# A helical minibinder at the surface of an FBP domain-containing protein

The starting design was an 84-residue minibinder that laid its second and third helices against an FBP domain-containing protein from a Candidatus Saccharibacteria bacterium.

Target sequence: MHTVSRQELEDLLKQANIKPRLKRELRFVPEEITHWKERDFLAVLNKSKSEGVLIIPRAEATRILPFRLQKRTANASGRVEAIICDICATWQRGSNSAIISIVDSDKSSRSFLCCQDLDCSLHVRDITPAAAISRTQLRETMTVEDRIERLNQRLNEKF

Starting design: QRHFTKEELEELYDLVNEYLRRAYAKLRRSGGKESREFKLMIEFAEAGRGILEEYRKTGKPLSSNRVRFLFALLEFVQRNMHKL

The predicted pose of the binder on its target:
């Protein structure tokens, strides 16, 4: 995706009618964000990393979705269970797993398992070390291009 | 929609146990000097074994995420067992 300035984000949030409370709480420092071109979407979180907005570039318009992010709890053995991310299909340790919740309307919400870091675009591109190792062992039939296409399909289906 | 039969889950459990037996034997032979990558492979297989053990203990239906994890585990074990 293209880089997003603070002013551009502010305009997108206004256009998307994002609640003023959430807008005030977002921490956005675009200079801290790396790999802009490799991102199919971007998460902008509040300080506690419990709530934020997804920025999803689309052919007709950039989509802005508010979301909540919830850490997963330990099981009876004291460990947080590993997952397959529902966005990127990368295996993630329990320490990098979360539940994402999207509220579409007053009466509609969706929840699914995701990478806690929301760096799904970097994982499918093998930019992150853990994802590269996982892909080496599990990737006999799927190219980087196919993984990116699947990620974008899942973004369209879920968001 | 992909599914496991009970027989397939038992076969997967046996495969995962054999994979981990061989992996730990290799780790012991090296005096613990295996790569970070190899240790992550053990961690992945242990995570999958934990899912299978909970299923065997409780009989609760597997969530779709767990089913996807177990299919990834099956492919992993089938392709990597011979390297041990």
């Amino acid at each position: 995706m293209h880089t997003v300035s603070r002013q551009e984000l502010e305009d997108l949030l206004k256009q998307a009618n994002i609640k003023p409370r959430l807008k005030r709480e977002l921490r956005f420092v675009p200079e801290e964000i790396t790999h802009w071109k490799e991102r199919d979407f971007l998460a902008v979180l509040n300080k506690s990393k419990s709530e934020g907005v997804l920025i999803i570039p689309r052919a007709e318009a950039t989509r802005i979705l508010p979301f909540r992010l919830q850490k997963r709890t330990a099981n009876a053995s004291g460990r947080v269970e590993a997952i397959i991310c529902d966005i990127c299909a990368t295996w993630q340790r329990g320490s990098n797993s979360a539940i994402i919740s999207i509220v579409d309307s007053d009466k509609s919400s969706r929840s699914f398992l995701c990478c806690q870091d929301l760096d799904c675009s970097l994982h499918v591109r093998d930019i992150t070390p853990a994802a590269a190792i996982s892909r080496t062992q599990l990737r006999e039939t799927m190219t980087v291009e196919d993984r990116i296409e699947r990620l974008n399909q899942r973004l369209n289906e879920k968001f | 929609q992909r599914h496991f039969t009970k027989e397939e889950l038992e076969e997967l459990y046996d495969l995962v146990n054999e994979y981990l037996r061989r992996a730990y034997a290799k780790l012991r032979r090296s005096g613990g000097k295996e790569s970070r990558e190899f240790k992550l492979m053990i961690e992945f297989a242990e995570a999958g074994r934990g899912i299978l053990e909970e299923y065997r203990k409780t009989g609760k239906p597997l969530s779709s995420n767990r089913v996807r994890f177990l299919f990834a585990l099956l492919e992993f074990v089938q392709r990597n067992m011979h390297k041990l």

Every structure and outcome here reflects how a prediction model saw the interface, with nothing measured in a laboratory.

On helix 2, the binder's L40 rested on the target's I133, E43 and F44 lay against its W91, and E43 formed a salt bridge with its R93. The binder's I51 and E54 sat by the target's E81. On helix 3, F69 covered the target's A82, I83, I84 and W91, while N65 hydrogen-bonded to its D86 and I84 backbone. The binder's R66, R68 and R79 paired with the target's E81, D86 and E140, respectively.

Each trial changed the best binder so far, the incumbent, and was judged against it.

## Helix 2 and the patch around the target's W91

Trial 1 made F44->S/N80->V. F44 had leaned on the target's W91, while N80, on helix 3, had no lasting contact. Predicted binding was greatly reduced, and the model could not place the binder reliably. Losing an aromatic partner for tryptophan was the likelier cause, though the two changes were not separated.

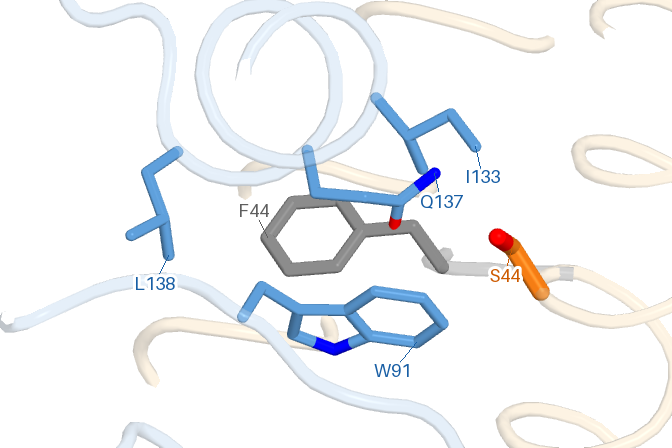
F44->S near the target's W91, I133, Q137 and L138, with the old side chain gray, the new one orange and target residues blue. In every panel, a dashed line is a polar contact in that particular model; only those that persist from model to model count as bonds in the text.

In trial 2, L40->E replaced the leucine that lay against the target's I133. The design ranked far better and became the incumbent. E40 still touched I133, but the binder shifted, and its E54 now met the target's loop at N75 and A76, hydrogen-bonding to the A76 backbone. The gain may have come from this new seating more than from any bond made by E40.

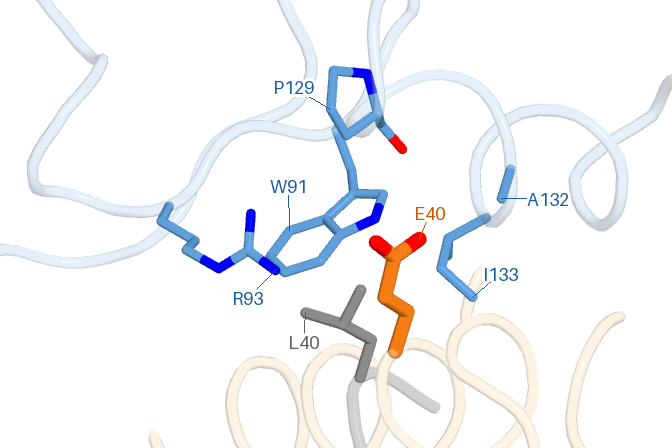
L40->E among the target's W91, R93, P129, A132 and I133.

## Helix 2 and the target's loop from N75 to A82

Trial 3 tried G50->Y, at a helix 2 glycine with no steady partner. The modelled interaction got much weaker. Tyrosine hydrogen-bonded to the target's N75, but the binder's E54 lost its hold on N75 and A76. The bulky ring probably crowded the loop away from it.

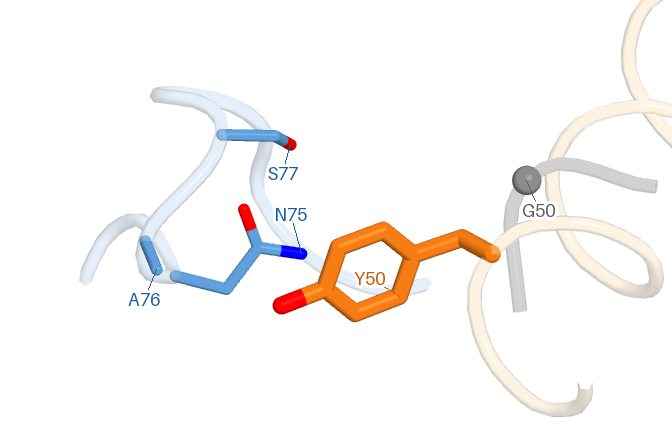
G50->Y beside the target's N75, A76 and S77.

Trial 4 combined A47->E/K57->R. A47 had grazed the target's A82 and W91, and K57 its A76 and S77. This pair ranked worse. E47 formed a salt bridge with the target's R79 and touched A82, while R57 found no steady partner. The binder moved and E54 again lost the loop, a cost that apparently outweighed the new bridge.

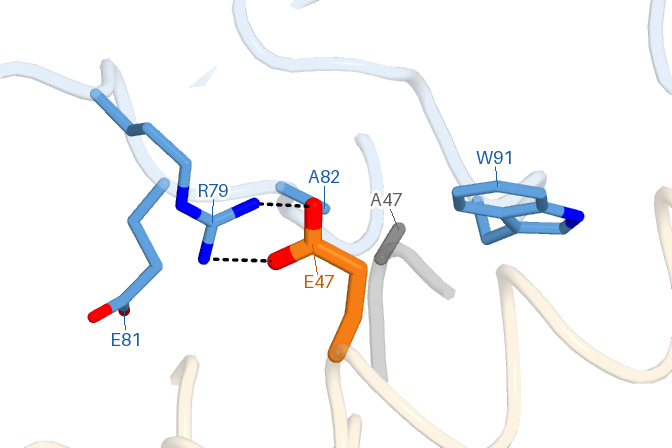
A47->E with the target's R79, E81, A82 and W91.

## The edges of the interface

Trial 5 introduced E40->D/E43->V. E40 had touched the target's I133, and E43 had lain on W91 while pairing with R93. The result was computed to be very unfavorable, with no dependable binding pose. Valine could not keep the salt bridge and aspartate had less reach, so either might have been responsible.

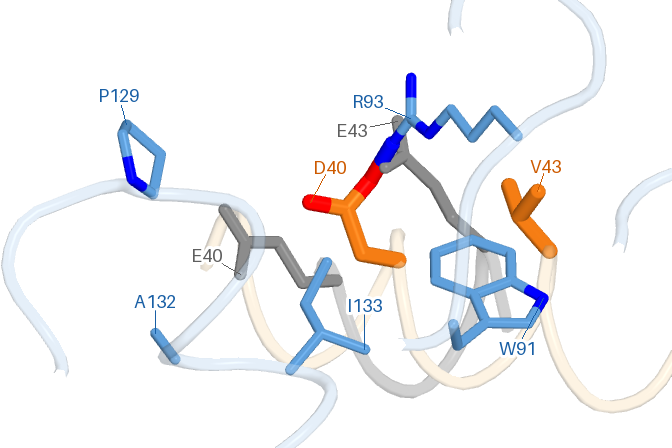
E40->D/E43->V near the target's W91, R93, P129, A132 and I133.

Trial 6 made E46->D/E75->N. The binder's E46, on helix 2, had no regular contact, and its E75, on helix 3, only brushed the target's L138. Predicted binding was improved, and both changes were carried forward alongside E40. Neither new residue held a steady contact, and the binder's R68 came near the target's like-charged R154. The contacts did not explain the gain.

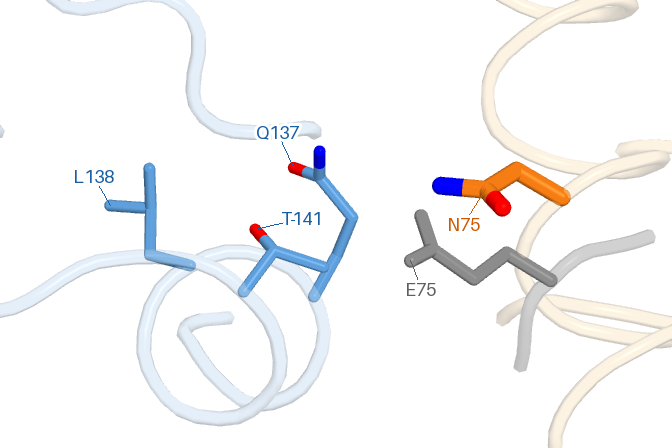
E75->N near the target's Q137, L138 and T141.

## Along the target-facing side of helix 2

Trial 7 applied G50->Y to the new incumbent, whose glycine lightly touched the target's R79. It ranked far worse. Y50 hydrogen-bonded to the target's N75 and S77 and lay against its R79. Elsewhere, the binder's D46 paired with that arginine and I51 met the target's E81. Yet E54 lost contacts with N75, A76 and S77. In both backgrounds, tyrosine seemed to buy its contacts at the expense of more valuable ones.

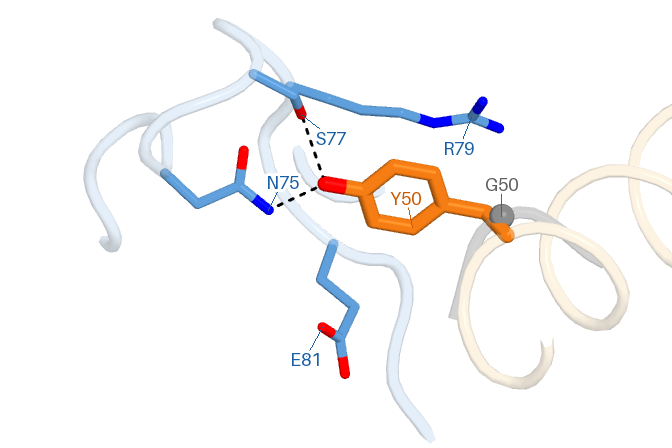
G50->Y among the target's N75, S77, R79 and E81.

In trial 8, E43->M/F44->V replaced the binder's partners for the target's R93 and W91. The modelled interaction became far weaker, and no convincing pose emerged. Both new side chains were hydrophobic, but that was presumably a poor substitute for a charge and a flat ring.

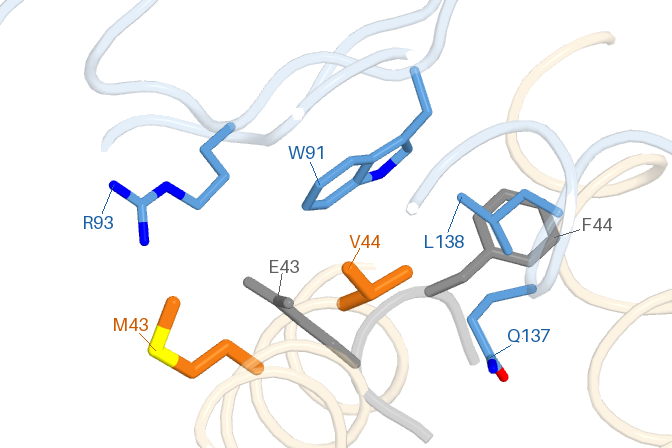
E43->M/F44->V near the target's W91, R93, Q137 and L138.

Trial 9 brought E40->M/E54->R. E40 by then only skimmed the target's W91 and I133. E54 lay against the target's N75 and A76 and hydrogen-bonded to the A76 and S77 backbone and to the S77 side chain, despite the like-charged E81 nearby. Predicted binding was sharply reduced. M40 rested on I133, and R54 traded the loop contacts for a salt bridge with E81. The binder's D46 paired with the target's R79, while its R66 approached the target's like-charged R72. The lost hydrogen bonds were a plausible cause, though methionine could have contributed.

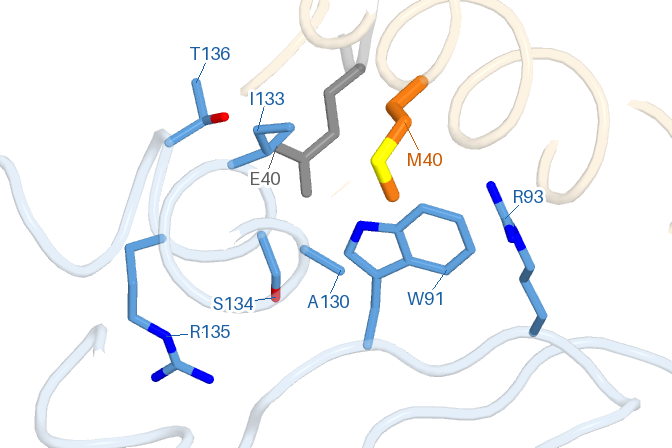
E40->M with the target's W91, R93, A130, I133, S134, R135 and T136.

Trial 10 made E54->K alone, replacing the same loop-binding glutamate. This was computed to be strongly unfavorable. K54 touched and paired with the target's E81 but made none of the loop hydrogen bonds, and the bridge from the binder's R79 to the target's E140 disappeared. A carboxylate can accept hydrogen bonds from backbone amides and serine hydroxyls, whereas lysine and arginine side chains are donors. That difference probably mattered more than relieving the repulsion with E81.

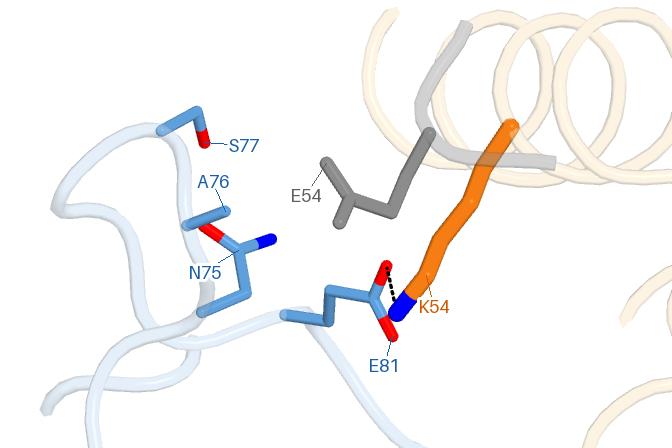
E54->K beside the target's N75, A76, S77 and E81.

## Helix 3 near the target's Q137 and E140

Trial 11 added a hydroxyl through F76->Y, where the phenylalanine had no consistent target contact. The design ranked worse. Y76 and F44 both met the target's Q137, while E40 gained a backbone hydrogen bond to Q137 and a salt bridge with the target's R93. However, the binder's R79 lost its bridge to the target's E140, which may have cost more than the additions returned.

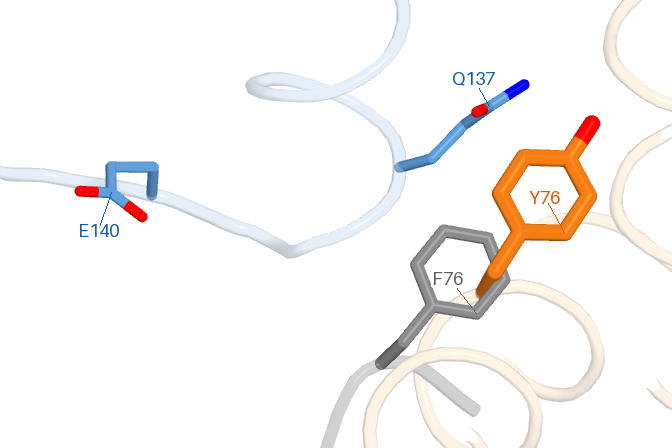
F76->Y near the target's Q137 and E140.

## Facing the target's R93, W91 and E81

Trial 12 paired E43->K/E53->S. E43 had bridged to the target's R93, and E53 had just reached its R79. Predicted binding was much reduced. Neither replacement kept a steady contact, the binder shifted, and E54 lost contacts with the target's N75, A76 and S77. Repulsion between lysine and R93 was a likely contributor, although it was not tested alone.

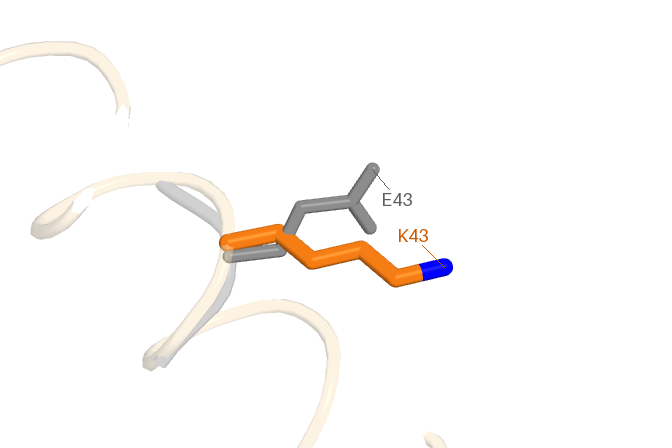
E43->K, with the old binder overlaid on the new pose and no target residue near enough to draw.

Trial 13 used E43->D/F44->L, again at the residues meeting the target's R93 and W91. It ranked far worse, leaving the binder's position uncertain. Charge and hydrophobicity were both preserved, which suggested that glutamate's length, phenylalanine's ring, or both were important.

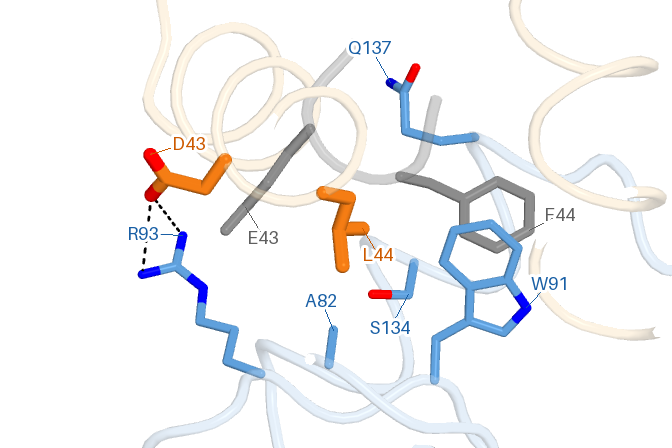
E43->D/F44->L near the target's A82, W91, R93, S134 and Q137.

In trial 14, F44->A/K57->M altered the ring lying on the target's W91 and the lysine that grazed its A76 and S77. The modelled interaction weakened greatly, and the model settled on no reliable arrangement. As with serine, valine and leucine at position 44, a second change shared the blame, but the recurring pattern pointed to the missing ring.

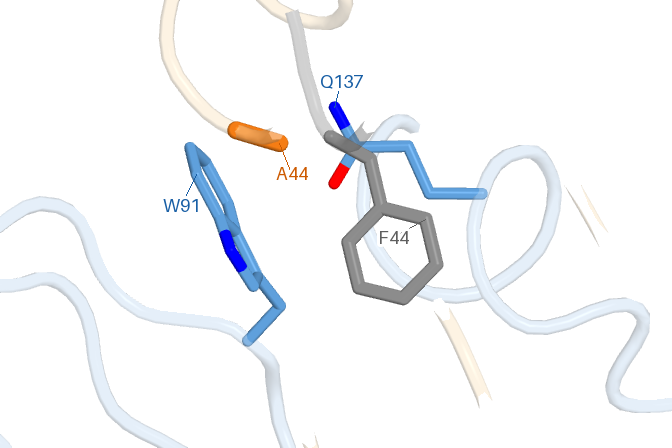
F44->A near the target's W91 and Q137.

Trial 15 made R66->V, at the helix 3 arginine paired with the target's E81. The change was computed to be highly unfavorable, and no trustworthy pose remained. Short, uncharged valine could not maintain the salt bridge, which likely helped hold the helix in place.

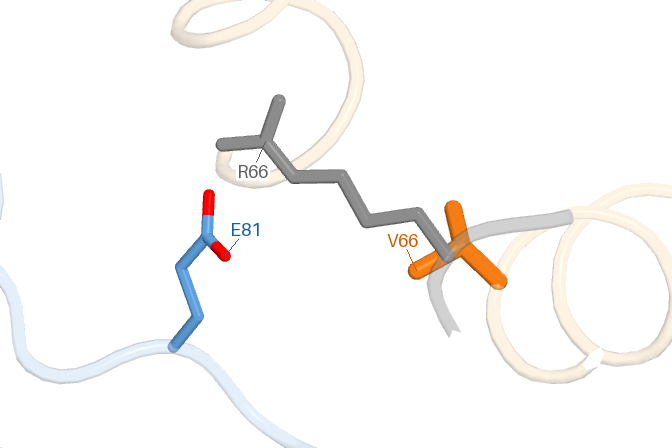
R66->V beside the target's E81.

## What this target wants from a binder

The best design came from trial 6 and carried L40->E/E46->D/E75->N. It ranked far better than the start, with a confidently predicted interface.

Final design: QRHFTKEELEELYDLVNEYLRRAYAKLRRSGGKESREFKEMIEFADAGRGILEEYRKTGKPLSSNRVRFLFALLNFVQRNMHKL

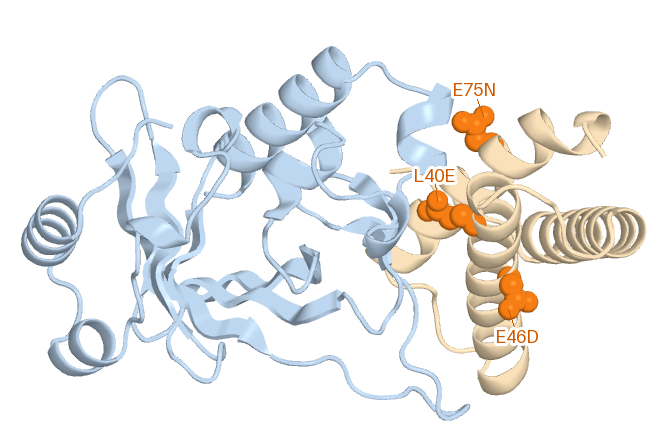
The final complex, with the target pale blue, the binder pale orange and the side chains that differ from the start as orange spheres.

On helix 2, the predictions favored glutamate at 54 to hydrogen-bond with the target's loop at A76 and S77, and glutamate over leucine at 40. They also pointed to phenylalanine at 44 against the target's W91 and glutamate at 43 for its R93, although those positions were only changed in pairs. D46 and the binder's N75 were favored together, for unclear reasons.

On helix 3, the predictions favored arginine at 66 opposite the target's E81. The binder's F69 covered the target's hydrophobic patch, N65 and R68 engaged its I84 and D86, and the binder's R79 paired with its E140. These four residues were never varied, so their alternatives remained unknown.

The predictions argued against tyrosine at binder positions 50 and 76, and against a positive charge at 54. Throughout, they favored keeping the loop hydrogen bonds and established salt bridges over adding contacts that displaced them.